Engineer: The target is a Rhodobacterales protein containing a phosphatidic acid phosphatase type 2/haloperoxidase domain: MAGRAGRAGRAGRAGRAGRAGRAGRAGRAYSEGEDAALDSALLTHREGISPFWDGSHDLTPTSRADFERLRALAPIPREVVIDHRLFYKFVTSDAGGGTIGQVHCDLVSGPDPLVKLTEPADTFFRDQLLHVQSYADLREDRFDEIIVQTEDILSFFAAILKIDLTYSEWIAELLEAVVRLCGYTEFPLKFIFDVPRPSQLSARVVPMIETPGHGAWPSGHGTESFAVAAVLCGLLHRWEAGDGTFRLLDVAVGGNHGATMLLRTAMRIADNRVVAGVHYPYDGVAGAALGLAIGEAIVNYASAQAATLAYELLAPPAQNYELSEVVLKNQLQTTSRNFVRGPRDPLIIGLWDHAKDEMPSEK

The starting design is a 77-residue minibinder: MDELFEELKEMLGTDSEFTFEYFKEYADEIYPGGFAALEELDLSDPYDRDRLRYVVRRFLKWLRRNHPEAYEEYLND

The predicted pose of the binder on its target:
């Protein structure tokens, strides 16, 4: 599954975004009756948030003691409690007859979306097949990466930062929660757009790996990898109140070596899906829009910034773009969105603060 | 030969030559090798049938967006 270390790191076979197989495993574990903490979490989901219900307290961790109760859960029940609180903040919708997808976020104020994606014309995807054919020349060089990344992207990021996810439990927990949130938004968008995979448009494309059973656009690996890169960059720099609105691309442009390496790792993971024959390069550009928006919103929210950036991907010009830093800067339009005033969600802050405490003391 | 047209008739739910002319136009523009390449599909192969289904779904989305009057006529057919 995505994330090297634990069972919580598992994703579906189409990478982390395909973690429907993980939910299926959770269902299988429930039917087997072997995980009492998971069983408890599932019951409370049906009856509200009652695994920690004591009759007198709110259901969100609001103190150190409440966060310690969260930490005491087994991994899968803990994931379900986290996801229950996190996912409802994000709403995906079709805003244009299957050609405009939006994600709204309750963390930001006002009616405007955090993410807006406009689907390219089918002629653009046809032209993207030229890149899929060209990228296939890299298969020998990329084979091991491609195979491992079908189930584990987090190890590639951890290696860049020299972090051991087996000892960095809260970094792993935060990153895996972000990856699951990405899946929660990316799958409805894939359903709205219904973009064919390269092999579904052309019999001449023979993928190296099994073609995932869901739409191509946006890229799930792309979304998840860019969100992870953003969160890790925020952790690396110990982003805090007064630092201003965090944006991964701005930190990387500033010449920061760690930010540049994280950004390039995300792009390479997205591009490896094109090498494998299961994505168009532009699927990674759409993935960046969604993933950066989500990951940066978490950093900005948890680090007490006043605002985050909403991302819009406009319909591309006629140019047959690939994924690159230049294309990301030019095709991703950003607008500032203020966070809702008032106390911030202590779950998100708690996950962030614990992960930040685990980061090595130097940048 | 007639296999593709019989399959399209079933997938689209119409035998309208007007709709088929739009479908051929779409396929010639979008599918690599055009409509002729679709005629070469082996419709007994599940992968080739899936490719055709996808082309039909994308065609209907394209028709609705780019030729809304033709799409309405298709729906009423």
């Amino acid at each position: 599954m995505a994330g090297r270390a634990g069972r919580a790191g598992r994703a579906g076979r189409a990478g982390r975004a395909g973690r429907a197989g993980r939910a299926g495993r959770a269902g299988r574990a429930y039917s087997e009756g072997e995980d009492a903490a998971l069983d408890s979490a599932l019951l409370t989901h049906r009856e509200g948030i009652s695994p920690f219900w004591d009759g007198s307290h709110d259901l969100t961790p609001t103190s150190r003691a409440d966060f310690e109760r969260l930490r005491a859960l087994a991994p899968i029940p803990r994931e379900v409690v986290i996801d229950h609180r996190l996912f409802y903040k994000f709403v995906t919708s079709d805003a244009g007859g299957g050609t405009i997808g939006q994600v709204h976020c309750d963390l930001v104020s006002g009616p405007d979306p955090l993410v807006k994606l406009t689907e390219p014309a089918d002629t653009f995807f046809r032209d993207q097949l030229l890149h899929v054919q060209s990228y296939a020349d890299l298969r020998e060089d990329r084979f091991d990466e491609i195979i491992v990344q079908t189930e584990d992207i987090l190890s590639f990021f951890a290696a860049i930062l020299k972090i051991d996810l087996t000892y960095s439990e809260w970094i792993a927990e935060l990153l895996e929660a972000v990856v699951r949130l990405c899946g929660y938004t990316e799958f409805p968008l894939k359903f709205i757009f219904d973009v064919p995979r390269p092999s579904q448009l052309s019999a001449r494309v023979v993928p190296m790996i099994e073609t995932p059973g869901h739409g191509a656009w946006p890229s799930g690996h792309g979304t998840e990898s860019f969100a992870v890169a953003a969160v890790l960059c925020g952790l690396l720099h110990r982003w805090e109140a007064g630092d201003g609105t965090f944006r991964l691309l701005d930190v990387a442009v500033g010449g920061n070596h760690g930010a540049t390496m994280l950004l390039r790792t995300a792009m390479r993971i997205a591009d490896n899906r094109v090498v494998a024959g299961v994505h168009y390069p532009y699927d990674g550009v759409a993935g960046a829009a969604l993933g950066l928006a989500i990951g940066e919103a978490i950093v900005n929210y948890a680090s007490a910034q006043a605002a985050t950036l909403a991302y819009e991907l406009l319909a591309p010009p006629a140019q047959n773009y690939e994924l690159s830093e230049v294309v990301l800067k030019n095709q991703l339009q950003t607008t500032s969105r203020n966070f809702v005033r008032g106390p911030r969600d202590p779950l998100i802050i708690g996950l962030w603060d614990h992960a930040k405490d685990e980061m090595p003391s130097e940048k | 030969m007639d296999e593709l047209f019989e399959e399209l008739k079933e997938m689209l739910g119409t035998d309208s030559e007007f709709t088929f002319e739009y479908f051929k136009e779409y396929a010639d523009e979008i599918y690599p090798g055009g409509f002729a390449a679709l005629e070469e599909l082996d419709l007994s192969d599940p992968y080739d049938r899936d490719r055709l289904r996808y082309v039909v779904r994308r065609f209907l989305k394209w028709l609705r967006r780019n030729h809304p009057e033709a799409y309405e006529e298709y729906l009423n057919d």

How does it sit?

Analyst: All structures and outcomes here are computed, not measured. The binder's helix 2 lies against target Asp122, Thr123 and Arg126, and the following loop meets target Leu201. On helix 4, Arg51 and Tyr54 cover the target stretch from Asp194 to Ala203, while Arg57, Arg58 and Lys61 form salt bridges with an acidic patch: Glu119, Asp122 and Asp194. Every residue we mention above position 77 is the target's, and the rest are the binder's. Each trial modifies the parent, the best design so far.

Engineer: I'm tempted to skip Tyr26 to Lys, Ile30 to Phe, Asp50 to Pro and Arg58 to Trp. Would I miss a better binder?

Analyst: No, predicted binding falls sharply. The variant has no reliable pose. Losing Arg58's salt bridges or Tyr26's hydrogen bond to Asp122 could matter, as could putting proline in helix 4.

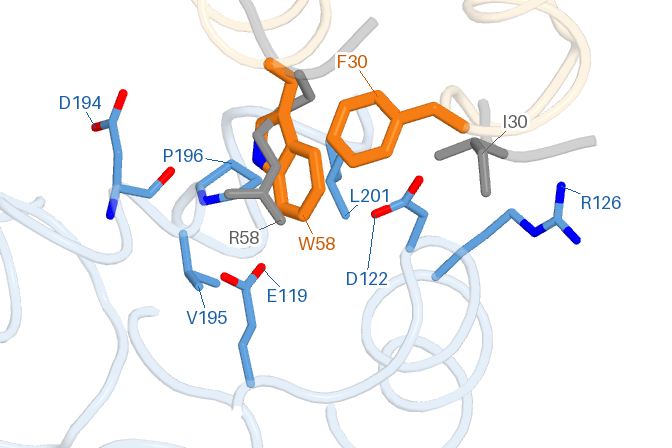
Arg58 to Trp and Ile30 to Phe near target Glu119, Asp122 and Leu201, with old side chains gray, new ones orange and target residues blue. Throughout, dashed lines are the polar contacts of just the one model drawn; some don't hold up in repeat predictions, and the text doesn't count them.

Engineer: Are Asp2 to Ser, Glu29 to Ile, Pro32 to Asp and Asp77 to Ser likely to hurt the interaction?

Analyst: No, they are predicted to help greatly, and all four enter the parent. Pro32 only grazed the target. Asp32 forms a salt bridge with Arg204, hydrogen-bonds to Ser202, rests against Leu129 and makes a backbone hydrogen bond with Leu201. That loop swap probably matters most, supplying a charge and a backbone NH that proline lacks, though it isn't isolated here. Ile29 keeps Glu29's contacts, and neither serine steadily touches the target.

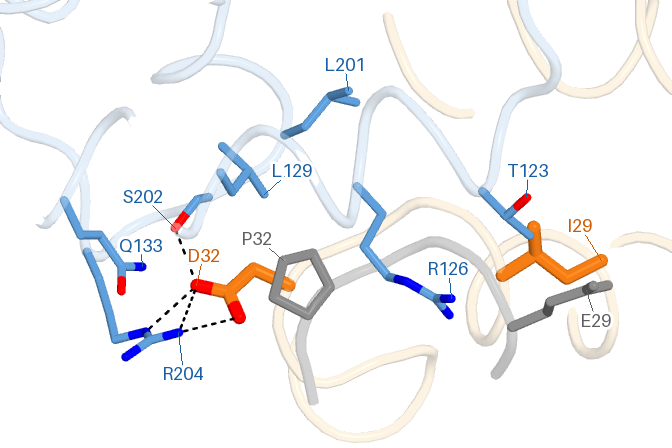
Pro32 to Asp and Glu29 to Ile beside target Arg126, Leu201, Ser202 and Arg204.

Engineer: With Asp28 to Tyr, Ile29 to Tyr, Lys61 to Asn and Arg65 to His, is binding tighter or looser?

Analyst: Much looser in the prediction, with no trustworthy placement. Lys61 reached Glu119 and the backbones of Gly98 and Phe193, while Arg65 lay against Thr99. Shorter, neutral asparagine cannot keep the salt bridge, which is one possible cause among four swaps.

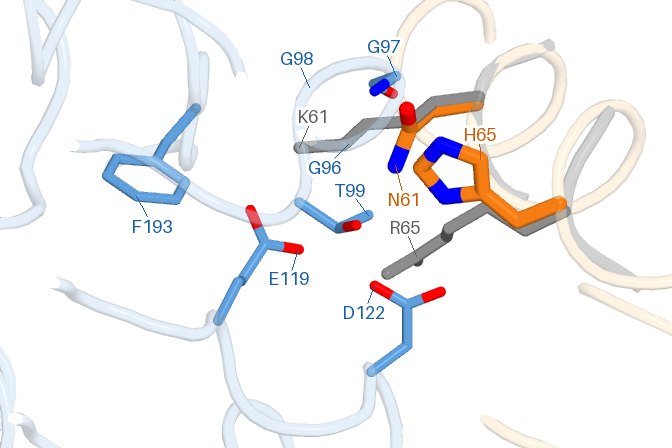
Lys61 to Asn and Arg65 to His, overlaid on the parent's pose near target Gly98, Thr99 and Glu119.

Engineer: Say we make Ile30 to Leu, Asp32 to Glu, Arg58 to Tyr and Lys61 to Arg. Gain, loss or no real change?

Analyst: A predicted loss. Glu32 still pairs with Arg204, and Arg61 takes over Arg58's salt bridges as Tyr58 settles against Asp194 through Pro196. However, the binder shifts and Tyr26 leaves Asp122, which may outweigh those compensations.

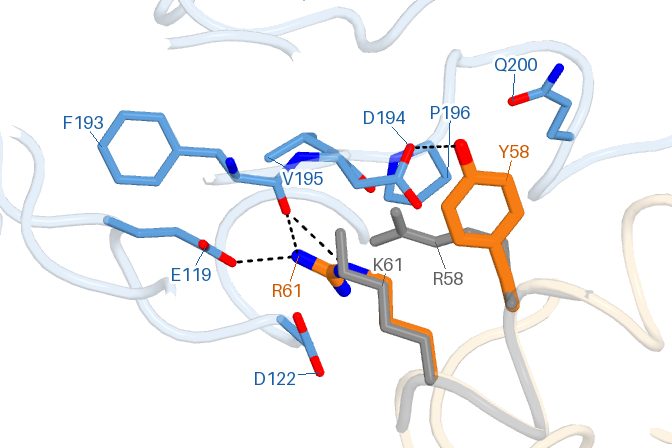
Lys61 to Arg and Arg58 to Tyr near target Glu119, Asp122 and Asp194, with the parent overlaid on the new pose.

Engineer: Are Ile29 to Lys and Arg58 to Phe tolerated without loss of affinity?

Analyst: Yes, predicted affinity is about unchanged, so the parent stays. Lys29 keeps the backbone hydrogen bond to Arg126. Phe58 gives up arginine's salt bridges and, in a shifted pose, lies against Asp194, Pro196 and Gln200. Ring packing may offset the lost polar contacts.

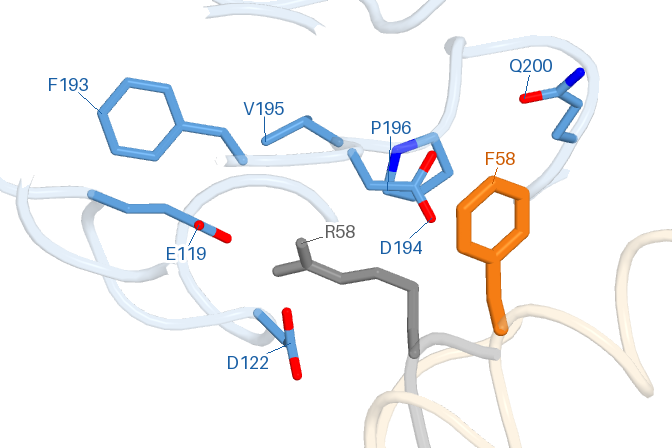
Arg58 to Phe beside target Asp194, Pro196 and Gln200.

Engineer: Do Asp28 to Trp and Ile29 to Ala make a better binder than the parent?

Analyst: No, they're on par in the prediction, and neither swap is kept. Asp28 only brushed Arg126, and Trp28 finds no lasting partner. Ala29 largely lets go of Thr123 and Arg126, while Ile30 picks up Thr123. Neither original side chain seems essential.

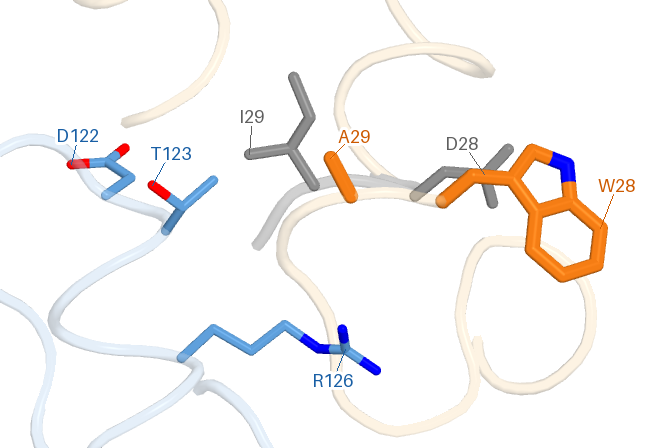
Ile29 to Ala and Asp28 to Trp near target Thr123 and Arg126.

Engineer: Would dropping the trial of Ile30 to Val and Tyr54 to Trp mean missing a better binder?

Analyst: Yes, it is predicted to bind better, and both swaps join the parent. Tyr54 touched Pro196 and Gln200, and the broader tryptophan ring also covers Asp194 and Val195. Val30 retains isoleucine's contacts with Asp122 and Leu201, so the extra ring surface is the likelier explanation, though the swaps came together.

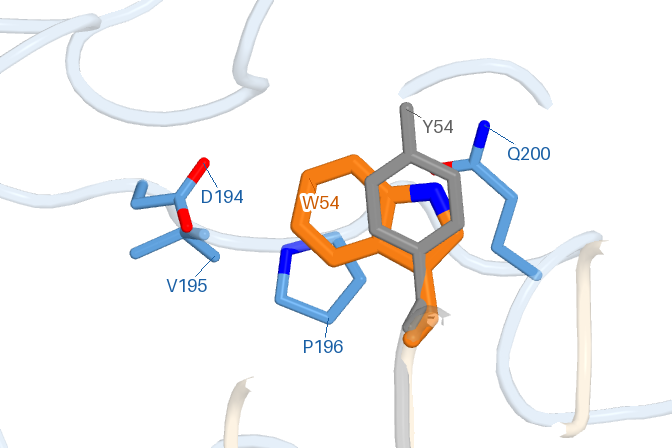
Tyr54 to Trp beside target Asp194, Val195, Pro196 and Gln200.

Engineer: Should I expect Tyr26 to Arg and Asp32 to Tyr to hurt?

Analyst: Yes, modelled binding suffers badly. Arg26 loses tyrosine's hold on Asp122, despite being opposite to it in charge. Tyr32 keeps the backbone bond to Leu201 and touches Leu129 and Leu130, but forfeits Ser202 and Arg204. Added hydrophobic contact apparently cannot cover these combined losses.

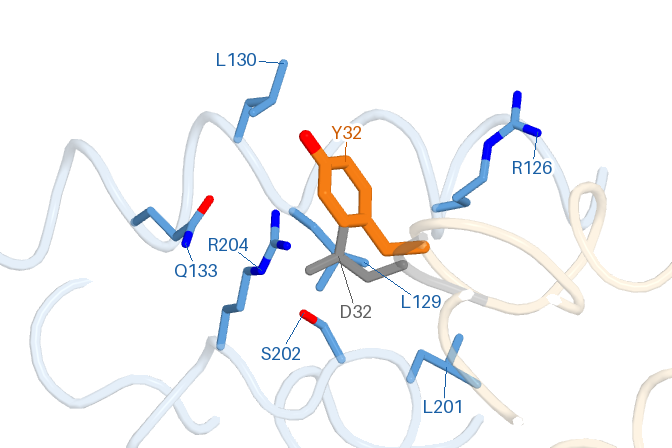
Asp32 to Tyr near target Leu129, Leu130, Ser202 and Arg204.

Engineer: Do Arg58 to Ala and Lys61 to Glu tighten or loosen binding?

Analyst: They are predicted to loosen it greatly, leaving no dependable pose. Both original residues paired with Glu119. Removing one positive charge and reversing the other probably turns attraction to the acidic patch into repulsion.

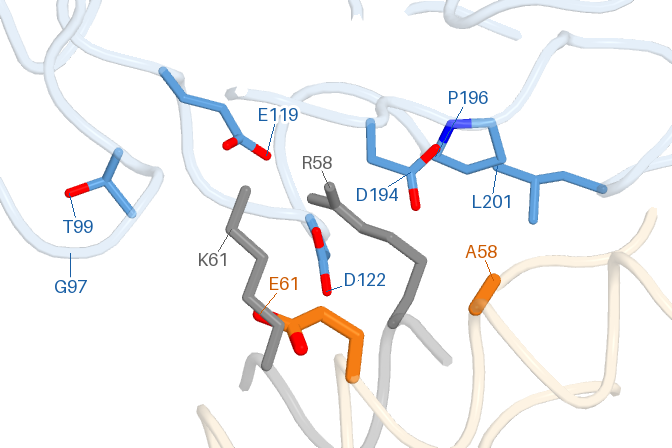
Arg58 to Ala and Lys61 to Glu near target Glu119, Asp122 and Asp194.

Engineer: Suppose we introduce Asp32 to Gly and Trp62 to Phe. Gain, loss or neither?

Analyst: A loss in computed binding. Gly32 preserves only the backbone bond to Leu201, losing Leu129, Ser202 and Arg204. Position 62 scarcely meets Asp122 either way, which suggests that Asp32's side chain contributes beyond simply replacing proline.

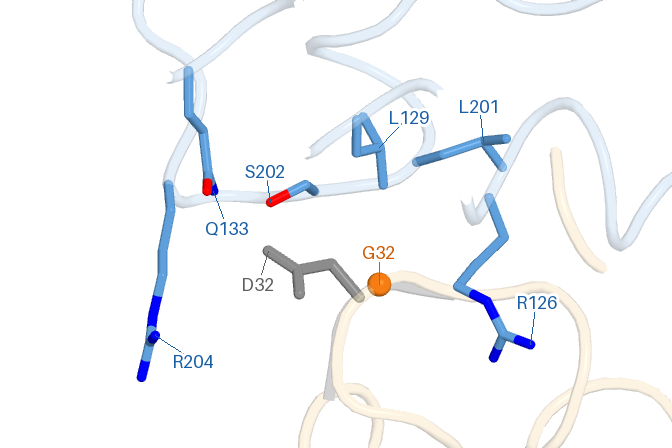
Asp32 to Gly beside target Leu201, Ser202 and Arg204.

Engineer: Can the binder tolerate Tyr31 to Leu, Asp50 to Leu, Arg57 to Ala and Arg58 to Met?

Analyst: No, expected affinity drops steeply, and no convincing pose emerges. The swaps remove Tyr31's ring from Leu201 and Ser202, along with arginine salt bridges to all three residues of the acidic patch. Their separate costs are unknown.

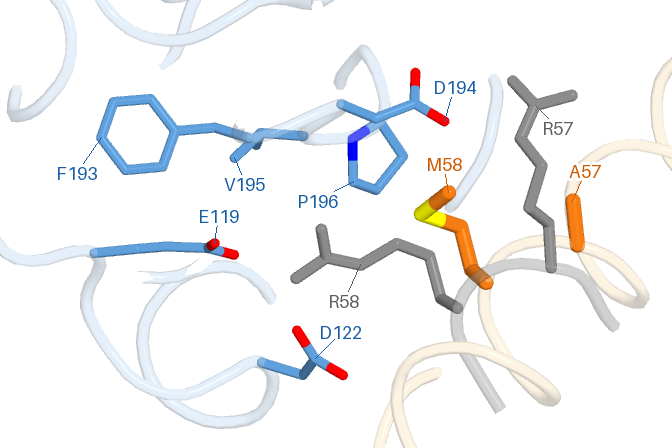
Arg58 to Met and Arg57 to Ala near target Glu119, Asp122 and Asp194.

Engineer: Is the version with Asp28 to Lys and Val55 to His better than the parent?

Analyst: No, it is predicted to be far poorer. Both positions had only glancing contacts. Now Lys28 makes a backbone hydrogen bond to Arg126 and His55 bonds to Gln200's backbone, but Tyr26 loses Asp122 and Arg51 loses Ala203. The bulkier histidine may disturb the fit, though the contacts don't clearly explain so large a drop.

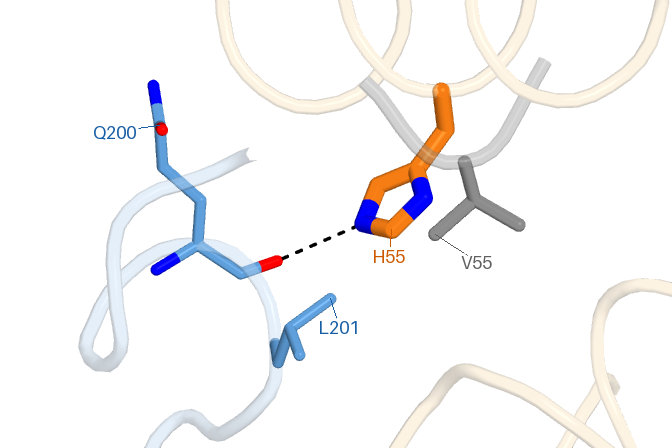
Val55 to His beside target Gln200 and Leu201.

Engineer: If I pass over Ser2 to Asp, Ile29 to Glu, Asp32 to Gly and Trp54 to Tyr, do I miss an improvement?

Analyst: No, predicted binding declines severely. Positions 2 and 29 behave as before, but Gly32 again sheds the side-chain contacts, and the pose moves. Tyr54 gains a hydrogen bond to Asp194 while losing Val195. The changes at 32 and 54 plausibly add up.

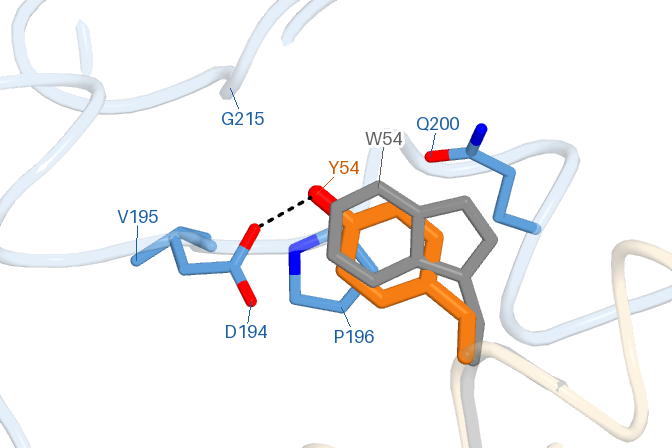
Trp54 to Tyr near target Asp194, Val195, Pro196 and Gln200.

Engineer: Are Val55 to Phe and Arg58 to Ile likely to do harm?

Analyst: Yes, a great deal, by prediction. Phe55 makes fuller contact with Leu201, but Ile58 retains only Pro196 of arginine's partners. The binder shifts, and Trp54 comes off Asp194 and Val195. Isoleucine may lack the reach of arginine or a phenyl ring, or bulk at 55 may displace the helix.

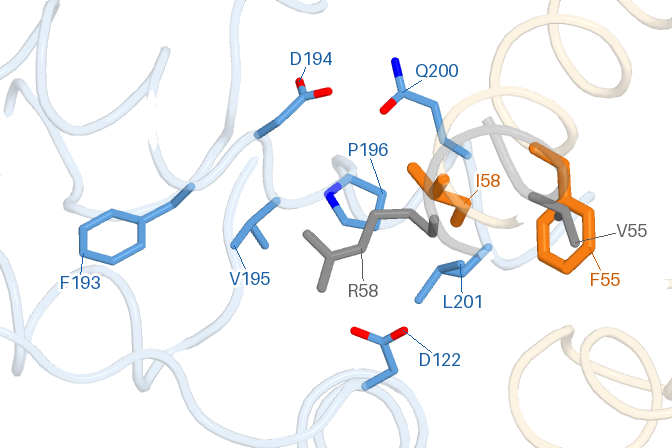
Arg58 to Ile and Val55 to Phe near target Asp194, Pro196 and Leu201.

Engineer: With Val30 to Lys and Arg58 to Ala, does it hold more tightly or more loosely?

Analyst: Far more loosely, as modelled. Lys30 adds a salt bridge to Asp122, but Ala58 hardly reaches Pro196. Tyr26 loses its hydrogen bond, and Trp54 loses Asp194 and Val195. A charge supplied from helix 2 apparently cannot replace Arg58's combination of bonding and packing.

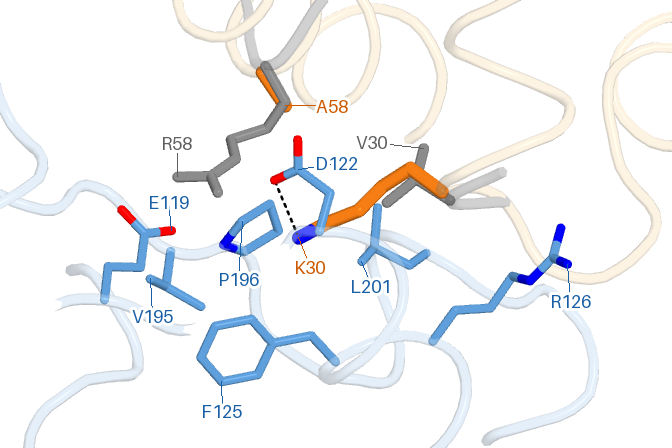
Arg58 to Ala and Val30 to Lys near target Asp122, Pro196 and Leu201.

Engineer: Take Arg51 to Ser, Trp54 to Tyr, Arg58 to Leu and Lys61 to Phe. Gain, loss or no change?

Analyst: A large predicted loss, without a credible pose. Serine is probably too short for Arg51's bond to the Ser199 backbone, the ring at 54 shrinks, and both charges facing Glu119 disappear. No single swap can be blamed.

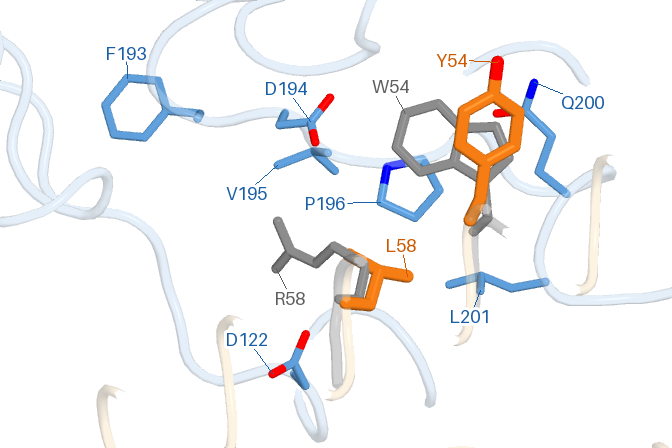
Arg58 to Leu and Trp54 to Tyr, overlaid on the parent's pose near target Asp122, Asp194 and Pro196.

Engineer: Which design comes out best overall?

Analyst: The one carrying Asp2 to Ser, Glu29 to Ile, Ile30 to Val, Pro32 to Asp, Tyr54 to Trp and Asp77 to Ser. Its interface is confidently modelled, and it is predicted to bind far better than the start: MSELFEELKEMLGTDSEFTFEYFKEYADIVYDGGFAALEELDLSDPYDRDRLRWVVRRFLKWLRRNHPEAYEEYLNS

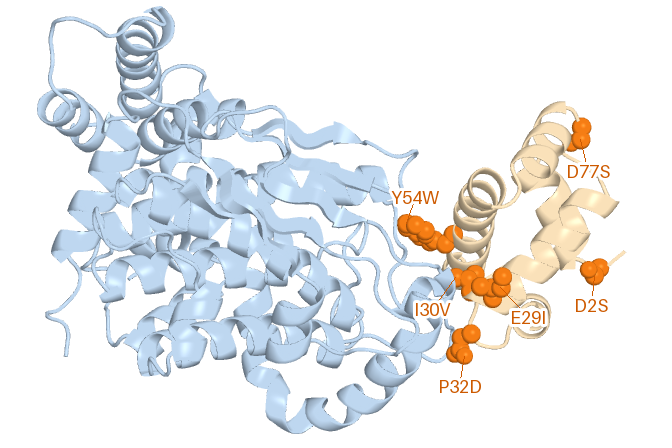
The whole final complex, with the target pale blue, the binder pale orange and side chains that differ from the start as orange spheres.

Engineer: What does this target want from a binder?

Analyst: The predictions favor aspartate at binder position 32, facing target Ser202 and Arg204, and tryptophan at 54, spread over Asp194 through Pro196. They favor positive side chains at 57, 58 and 61 toward the acidic patch, although phenylalanine at 58 is tolerated alongside Lys29. Tyr26, Val30, Tyr31 and Arg51 supply supporting hydrogen bonds and packing, while 28 and 29 look more permissive.

Because every trial combines swaps, the warnings are inferences: avoid losing the carboxylate at 32, putting aliphatic residues at 58, removing the positive charge at 61 or enlarging Val55.